The target is a DUF5405 domain-containing protein from Pseudomonadota.

Target sequence: MTNVVEVNGTFAIIKVEARDSSAEALILADVKTDKETKRKYYPTRAVYSNELKLISDLINLSVNRGVFHQSITNISDVIKESHRVAELGRQALIQLNKKSELH

Starting antibody Fv, with heavy chain (HC) and light chain (LC) each numbered sequentially: VH: EVQLLESGGGLVQPGGSLRLSCAASGFTVSSYTISWVRQAPGKGLEWVSSIYGESGVPYYADSVKGRFTISRDNSKNTLYLQMNSLRAEDTAVYYCARDKGEGNRIDSALDVWGQGTTVTVSS VL: QAVLTQPASLSASPGASASLTCTLRSGSYIIYYAIYWYQQKPGSPPQYLLRYFSDGDKQQGSGVPSRFSGSKDASANAGILLISGLQSEDEADYYCMIQELLALVFGGGTKLTVL

Co-folded model of the target and the binder:
Amino acid sequence: MTNVVEVNGTFAIIKVEARDSSAEALILADVKTDKETKRKYYPTRAVYSNELKLISDLINLSVNRGVFHQSITNISDVIKESHRVAELGRQALIQLNKKSELH
Amino acid sequence: EVQLLESGGGLVQPGGSLRLSCAASGFTVSSYTISWVRQAPGKGLEWVSSIYGESGVPYYADSVKGRFTISRDNSKNTLYLQMNSLRAEDTAVYYCARDKGEGNRIDSALDVWGQGTTVTVSS
Amino acid sequence: QAVLTQPASLSASPGASASLTCTLRSGSYIIYYAIYWYQQKPGSPPQYLLRYFSDGDKQQGSGVPSRFSGSKDASANAGILLISGLQSEDEADYYCMIQELLALVFGGGTKLTVL
């Protein structure tokens, strides 16, 4: 069973359940919308074995994107974005863990 | 120069075991996703297994799940495929191939391939 | 599990164009996948050619001539490899591939003959 939770409009997290001795895995995915069908889809960006590495990379990606787009222009902005993304990631992981427990 | 070299192929009886090696040079094996892809004589390509990036998450095709184990030895910069309970349909050339992405990032393009090693499962 | 279907063979003349199709079967849509193409000549491992997701999101493999290009036919639920200006060296087997979560899925391959 594959569970998807969006972190925001840019990234999503997908949980791949452990099956037949395969360990569970976490996928960091992009969020994309098809122009014609308006359906969202989530191409795989990275694969992780633990939540901490996933969240660390998510923060780094988000900060780097903010610097590139000039929405982050000082260290205070870096701190704010890092905290914001960490909290969104945490909330997404909580939702993923609830979905796993319901089945 | 970036290279992959498979070894360990041979003739084995059904039910037997064999371990393939994939030696990497020019890059660190633990920094990339690397896959095993096989090709039966006169047939197409079939994905067998991948070990994903720095995280080292293994994943397997249904046809080999429970029988094959992918692993790596970072001190030897080498990837392995342990094949147990071999069957005639496992007869193939086995390639290792590197995903273009680095670290935990996946590109999915397999841009570096080894030359392959031949496994024959026959009585 | 996704299944990619390719015609077993295709023939085309030198200088002409060949259009190799890769059809996604069962419950999903090709528009949601990047399609990867590989060339394999006899006795050699496959070589990565290109990836096509959309005109704004595509990638040419290193050293791959621009006469190789990708596209999609959404109505046929298929990816397409176009080879223009066919040369004798283009005679090879061609495989499409997609990534479905943690699995790679290859098509059955098309043998292209240049006559």

All structures and binding effects here are computed predictions, and none has been measured.

## Variant 1: HC I106L

If HC I106L is tested, it should come out about level with the starting design, which remains the current lead. In CDR-H3, I106 makes a backbone-to-backbone hydrogen bond with target R45 and rests against A46 and V47. Leucine keeps the bond but leans on target T44 instead, while HC S55 loses its hydrogen bond to the target V47 backbone. A similarly sized hydrophobic side chain seems tolerable here.

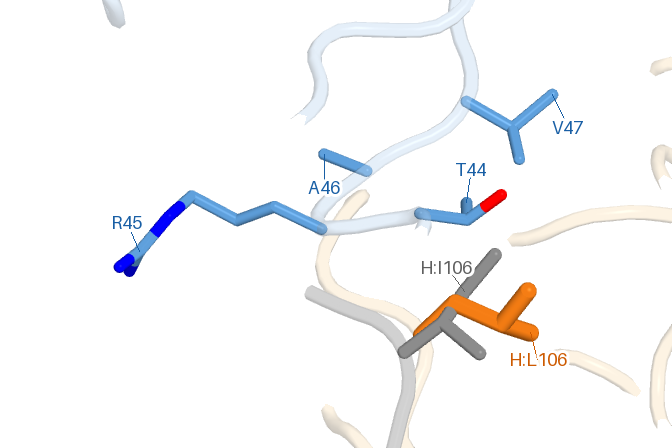
HC I106L, with the old side chain in gray, the new one in orange, and target T44, R45, A46 and V47 in blue. The close-ups each come from a single predicted structure, whose polar contacts are dashed; the discussion ignores those that don't recur across predictions.

## Variant 2: HC V57E

The HC V57E variant is predicted to bind less tightly than the current lead. This CDR-H2 valine lies against target V47 and S49. Glutamate keeps only the S49 contact, and the hydrogen bond from HC S55 to target V47 disappears again. The likely problem is a carboxylate, which is costly to strip of water, in a partly nonpolar spot.

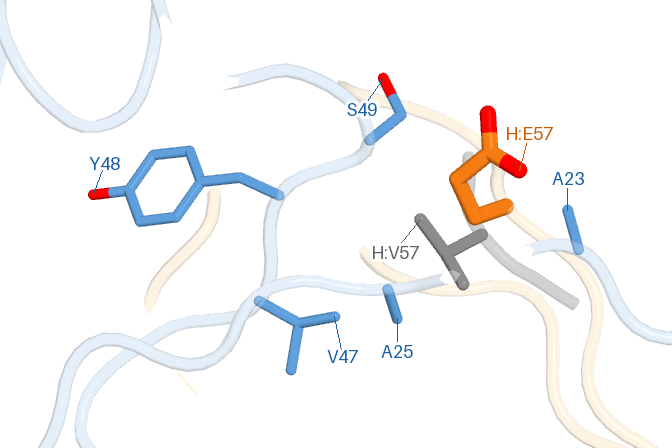
HC V57E beside target A25, V47, Y48 and S49.

## Variant 3: HC N104G/I106L

Versus the current lead, HC N104G/I106L is probably the weaker binder. In CDR-H3, N104 sits against target Y48, whereas glycine only grazes R45 and A46. HC L106 behaves as before, and LC Y32 gains a hydrogen bond to target R39. Since I106L alone is about neutral, suspicion falls on glycine, which removes the Y48 contact and may loosen the loop.

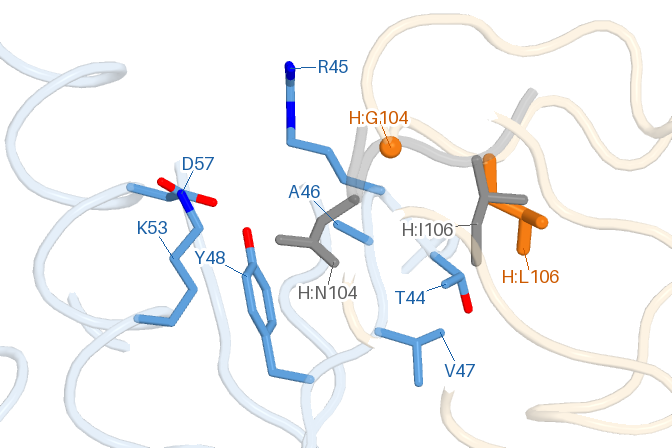
HC N104G/I106L with target T44 through Y48.

## Variant 4: HC S55L/R105I

HC S55L/R105I is expected to weaken the complex. In CDR-H2, leucine retains serine's contact with target Y48 and reaches K53, but has no hydroxyl to bond with the V47 backbone. In CDR-H3, R105 only brushes target R45 and A46, while isoleucine settles against R45. Elsewhere, HC K65 leaves target D20 and HC I106 leaves target A46. The new packing apparently falls short of these losses, though either mutation could be responsible.

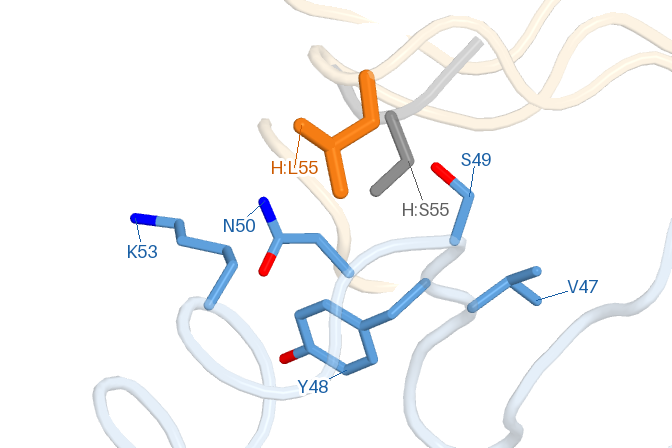
HC S55L near target V47, Y48 and K53.

## Variant 5: HC Y59H/LC L101M

With HC Y59H/LC L101M, affinity probably stays level with the current lead, and neither mutation is kept. HC position 59, in CDR-H2, is marginal either way, skimming target V16 as tyrosine and S22 as histidine. In CDR-L3, methionine keeps leucine's contact with target I27, gives up T2 and adds a backbone hydrogen bond to T44. CDR-H2 gains contacts with target A23 and A25 and a bond to S49, while HC I106 loses target A46. The changes may simply balance.

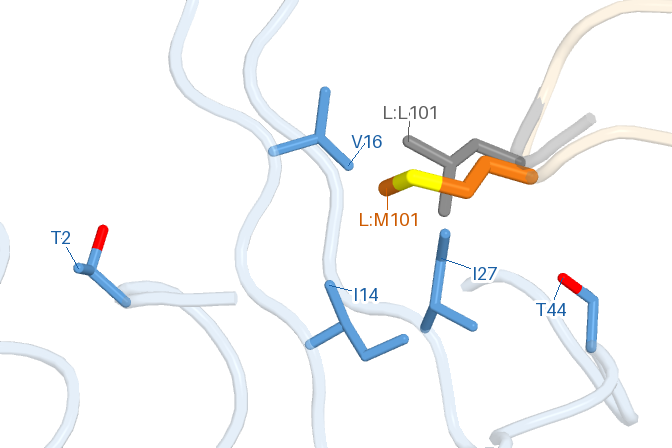
LC L101M among target T2, I14, V16, I27 and T44.

## Variant 6: HC S55Y/V57F

In a test, HC S55Y/V57F should fall behind the current lead. Tyrosine forfeits serine's hydrogen bond to target V47 and its contact with Y48, hardly reaching S49 and N50. Phenylalanine lies along target A23, E24 and A25, away from valine's partners V47 and S49. Two aromatic rings may be too bulky for this stretch of CDR-H2 to sit as it did.

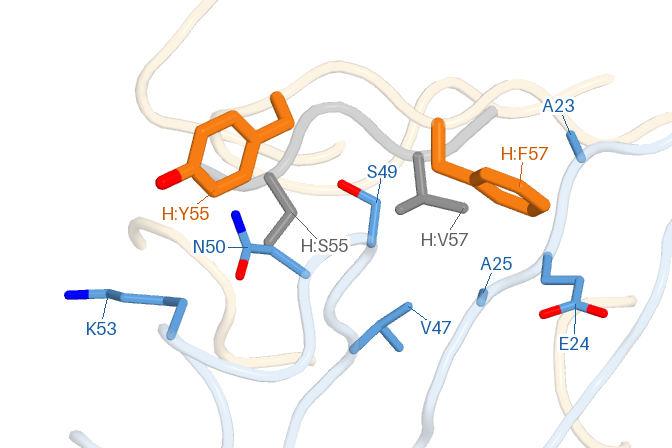
HC S55Y/V57F with target A23, E24, A25, V47, S49 and N50.

## Variant 7: HC I106L/LC L101G

The modelled complex with HC I106L/LC L101G is less tight than that of the current lead. HC L106 again trades target A46 and V47 for T44 and keeps the R45 bond. LC L101 covers target T2 and I27, but glycine manages only a faint touch on M1. With I106L about neutral alone, losing this hydrophobic cover is the likely cost.

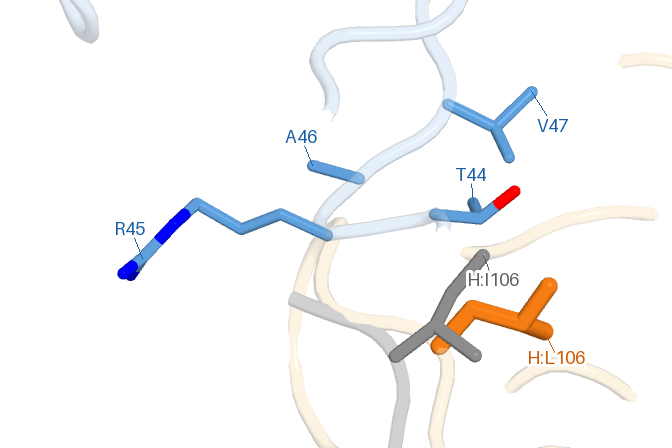
HC I106L alongside target T44, R45, A46 and V47.

## Variant 8: HC Y59P/N104S

Against the current lead, HC Y59P/N104S is probably a far weaker binder. Beforehand, Y59 scarcely meets target V16, and N104 rests on target Y48. The variant cannot be placed reliably on the target, so contacts cannot explain the drop. Proline might distort the CDR-H2 strand, since it restricts the backbone and lacks an amide hydrogen.

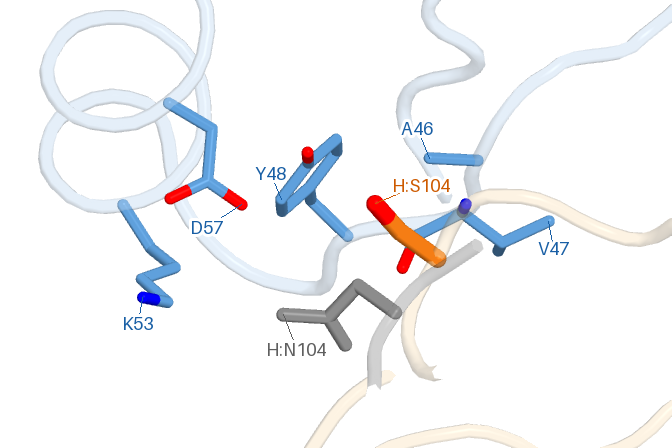
HC N104S, overlaid on the current lead's pose, near target A46, V47 and Y48.

## Variant 9: HC E54Y/N104S

HC E54Y/N104S is expected to leave binding about unchanged, so the starting design stays. Either residue at CDR-H2 position 54 only grazes target K53. HC S104 keeps the target Y48 contact and adds a backbone-to-backbone bond with V47. HC V57 shifts from target V47 to A25 and HC Y60 meets target S21, but the HC S55 bond to target V47 and the HC K65 contact with target D20 go. Serine's apparent tolerance here points toward proline as the trouble in variant 8.

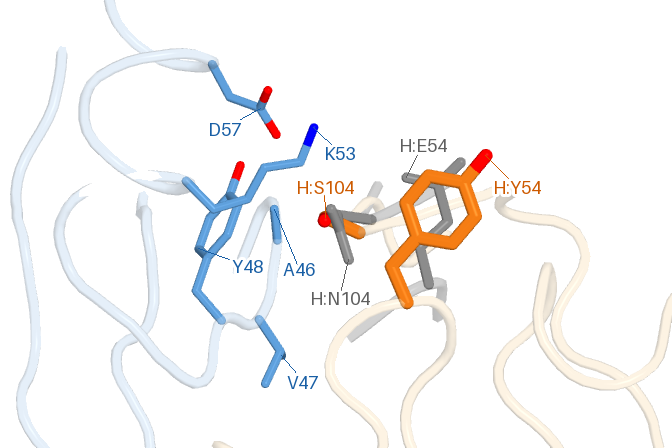
HC E54Y/N104S with target V47, Y48 and K53.

## Variant 10: HC V57M/N104K

The affinity of HC V57M/N104K probably sinks below that of the current lead. Methionine retains target V47 and S49 and adds A25. Lysine leaves target Y48 for a salt bridge with target D57, HC R105 pairs with target D30, and HC I106 loses target A46. Exposed salt bridges may not repay the lost packing, but neither mutation is isolated.

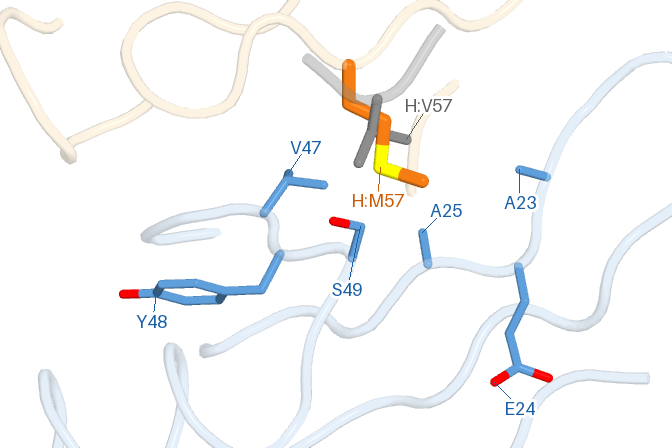
HC V57M beside target A25, V47 and S49.

## Variant 11: LC S28N/I31L

If tested, LC S28N/I31L should come out ahead, and it becomes the current lead. In CDR-L1, S28 has no stable target contact and I31 only brushes target D34. Neither replacement holds a contact of its own.

Neighboring LC Y32, however, now meets target D34 and hydrogen bonds to T37. HC Y60 gains target S21, while HC S55 loses its bond to target V47 and HC I106 loses target A46. The pair may reposition CDR-L1, though direct contacts do not explain the gain.

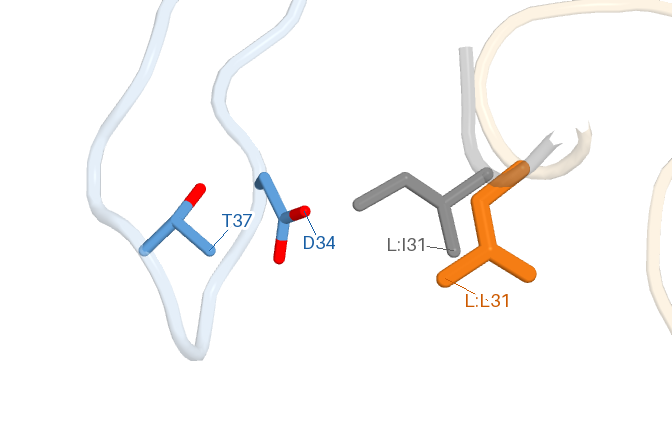
LC I31L near target D34 and T37.

## Variant 12: HC Y52I

The HC Y52I variant is computed to bind less tightly than the current lead. Both side chains at this CDR-H2 position contact target V47, and the only contact lost is between LC L101 and target I27. That leaves the cause unclear, although a broad ring may cover V47 better than a branched side chain.

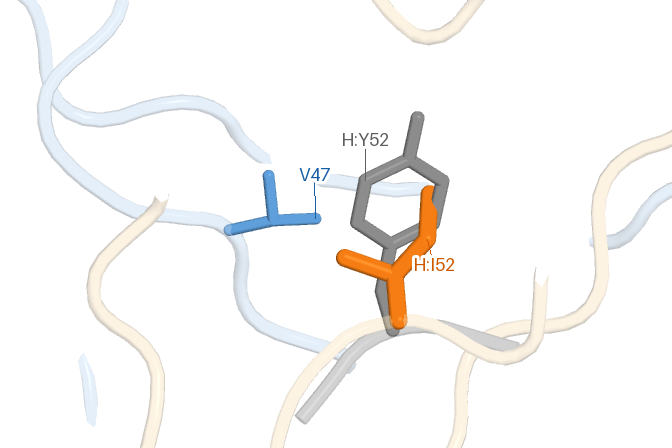
HC Y52I next to target V47.

## Variant 13: LC Y29R

Versus the current lead, LC Y29R is probably the stronger binder, and it is carried forward. Tyrosine at this CDR-L1 position has no lasting target contact, whereas arginine forms salt bridges with target D34 and E36. Its long, positive side chain plausibly suits this acidic patch. The gain comes even though LC Y32 loses its bond to target T37 and LC L101 loses target I27, so that last loss alone is unlikely to explain variant 12.

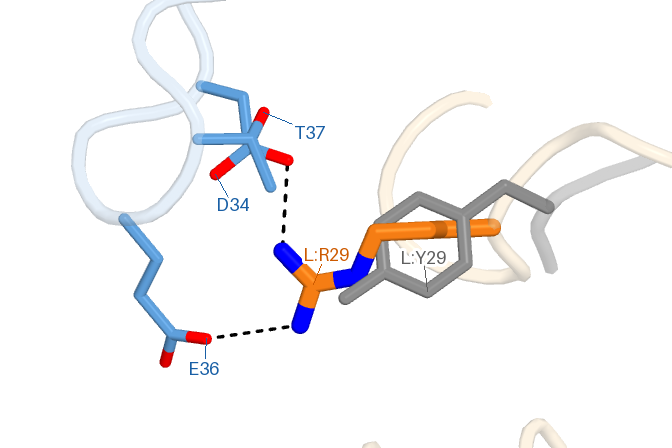
LC Y29R with target D34, E36 and T37.

## Variant 14: HC P58I/LC S54F

HC P58I/LC S54F is expected to strengthen the complex, and both mutations join the current lead. In CDR-H2, proline only skims target S22, while isoleucine makes a backbone hydrogen bond to it. In CDR-L2, serine has no consistent partner and phenylalanine just reaches target K32.

Nearby, the HC S55 backbone bonds to target S49, HC V57 adds target A25, and LC F53 adds target P43. Removing proline frees a backbone amide and may let CDR-H2 settle closer, but the credit cannot be divided between the mutations.

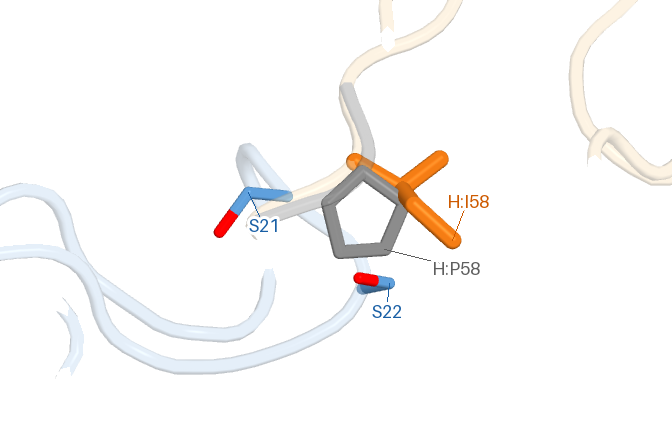
HC P58I beside target S21 and S22.

## Variant 15: HC I106L/LC R29D

With HC I106L/LC R29D, affinity probably drops far below that of the current lead. HC L106 keeps target T44 and the R45 bond but loses V47. Aspartate gives up arginine's bridges to target D34 and E36 and pairs with R39, and LC Y32 also loses its hold on target D34. HC S55 switches its bond from target S49 to V47, HC Y59 meets target S22, and LC D57 bridges to target K32.

Because I106L is about neutral in the starting design, the likeliest cause is the charge reversal beside the acidic patch.

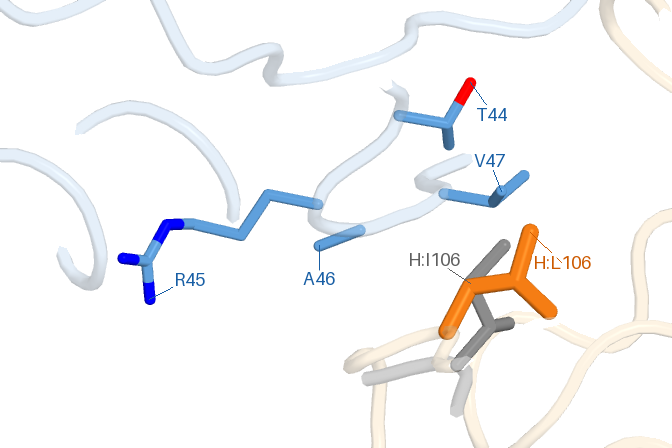
HC I106L shown with target T44 through V47.

## What this target wants

The best design is variant 14, carrying HC P58I and LC S28N/Y29R/I31L/S54F. It is predicted to bind far better than the start, with a confidently modelled interface.

Final sequence: VH: EVQLLESGGGLVQPGGSLRLSCAASGFTVSSYTISWVRQAPGKGLEWVSSIYGESGVIYYADSVKGRFTISRDNSKNTLYLQMNSLRAEDTAVYYCARDKGEGNRIDSALDVWGQGTTVTVSS VL: QAVLTQPASLSASPGASASLTCTLRSGNRILYYAIYWYQQKPGSPPQYLLRYFFDGDKQQGSGVPSRFSGSKDASANAGILLISGLQSEDEADYYCMIQELLALVFGGGTKLTVL

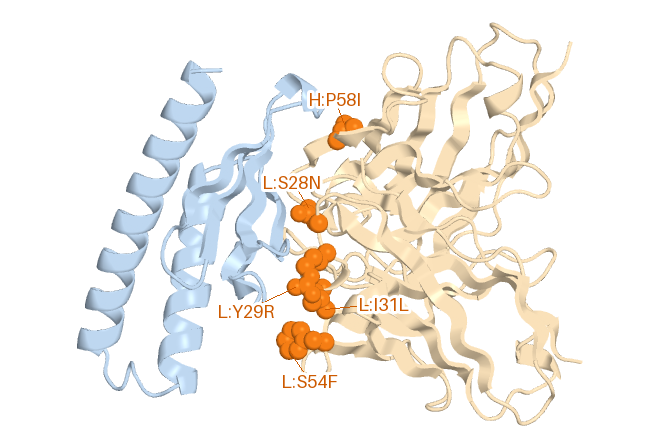
The final complex, with the target in pale blue, the binder in pale orange and the mutated side chains as orange spheres.

The predictions favor a heavy chain that pairs with the target's backbone: HC I106 with R45, N104 with V47, and S55 bonding nearby to S49. Around target V47 they prefer aromatic HC Y52, compact nonpolar HC V57, and isoleucine or leucine at HC 106. Beside target Y48, small polar residues suit HC 55 and 104, while HC I58 offers its backbone to target S22.

On the light chain, they favor hydrophobic side chains at LC 101 and 102 over target V16 and I27, and the rings of LC Y32 and F53 stay against target Y41, although positions 32, 53 and 102 are never varied. The clearest single gain is a positive charge at LC 29, facing target D34 and E36.

They disfavor acids at LC 29 or HC 57, glycine at HC 104 or LC 101, and isoleucine at HC 52. Paired mutations also argue, less firmly, against bulky residues at HC 55 and 57, lysine at HC 104 and proline at HC 59.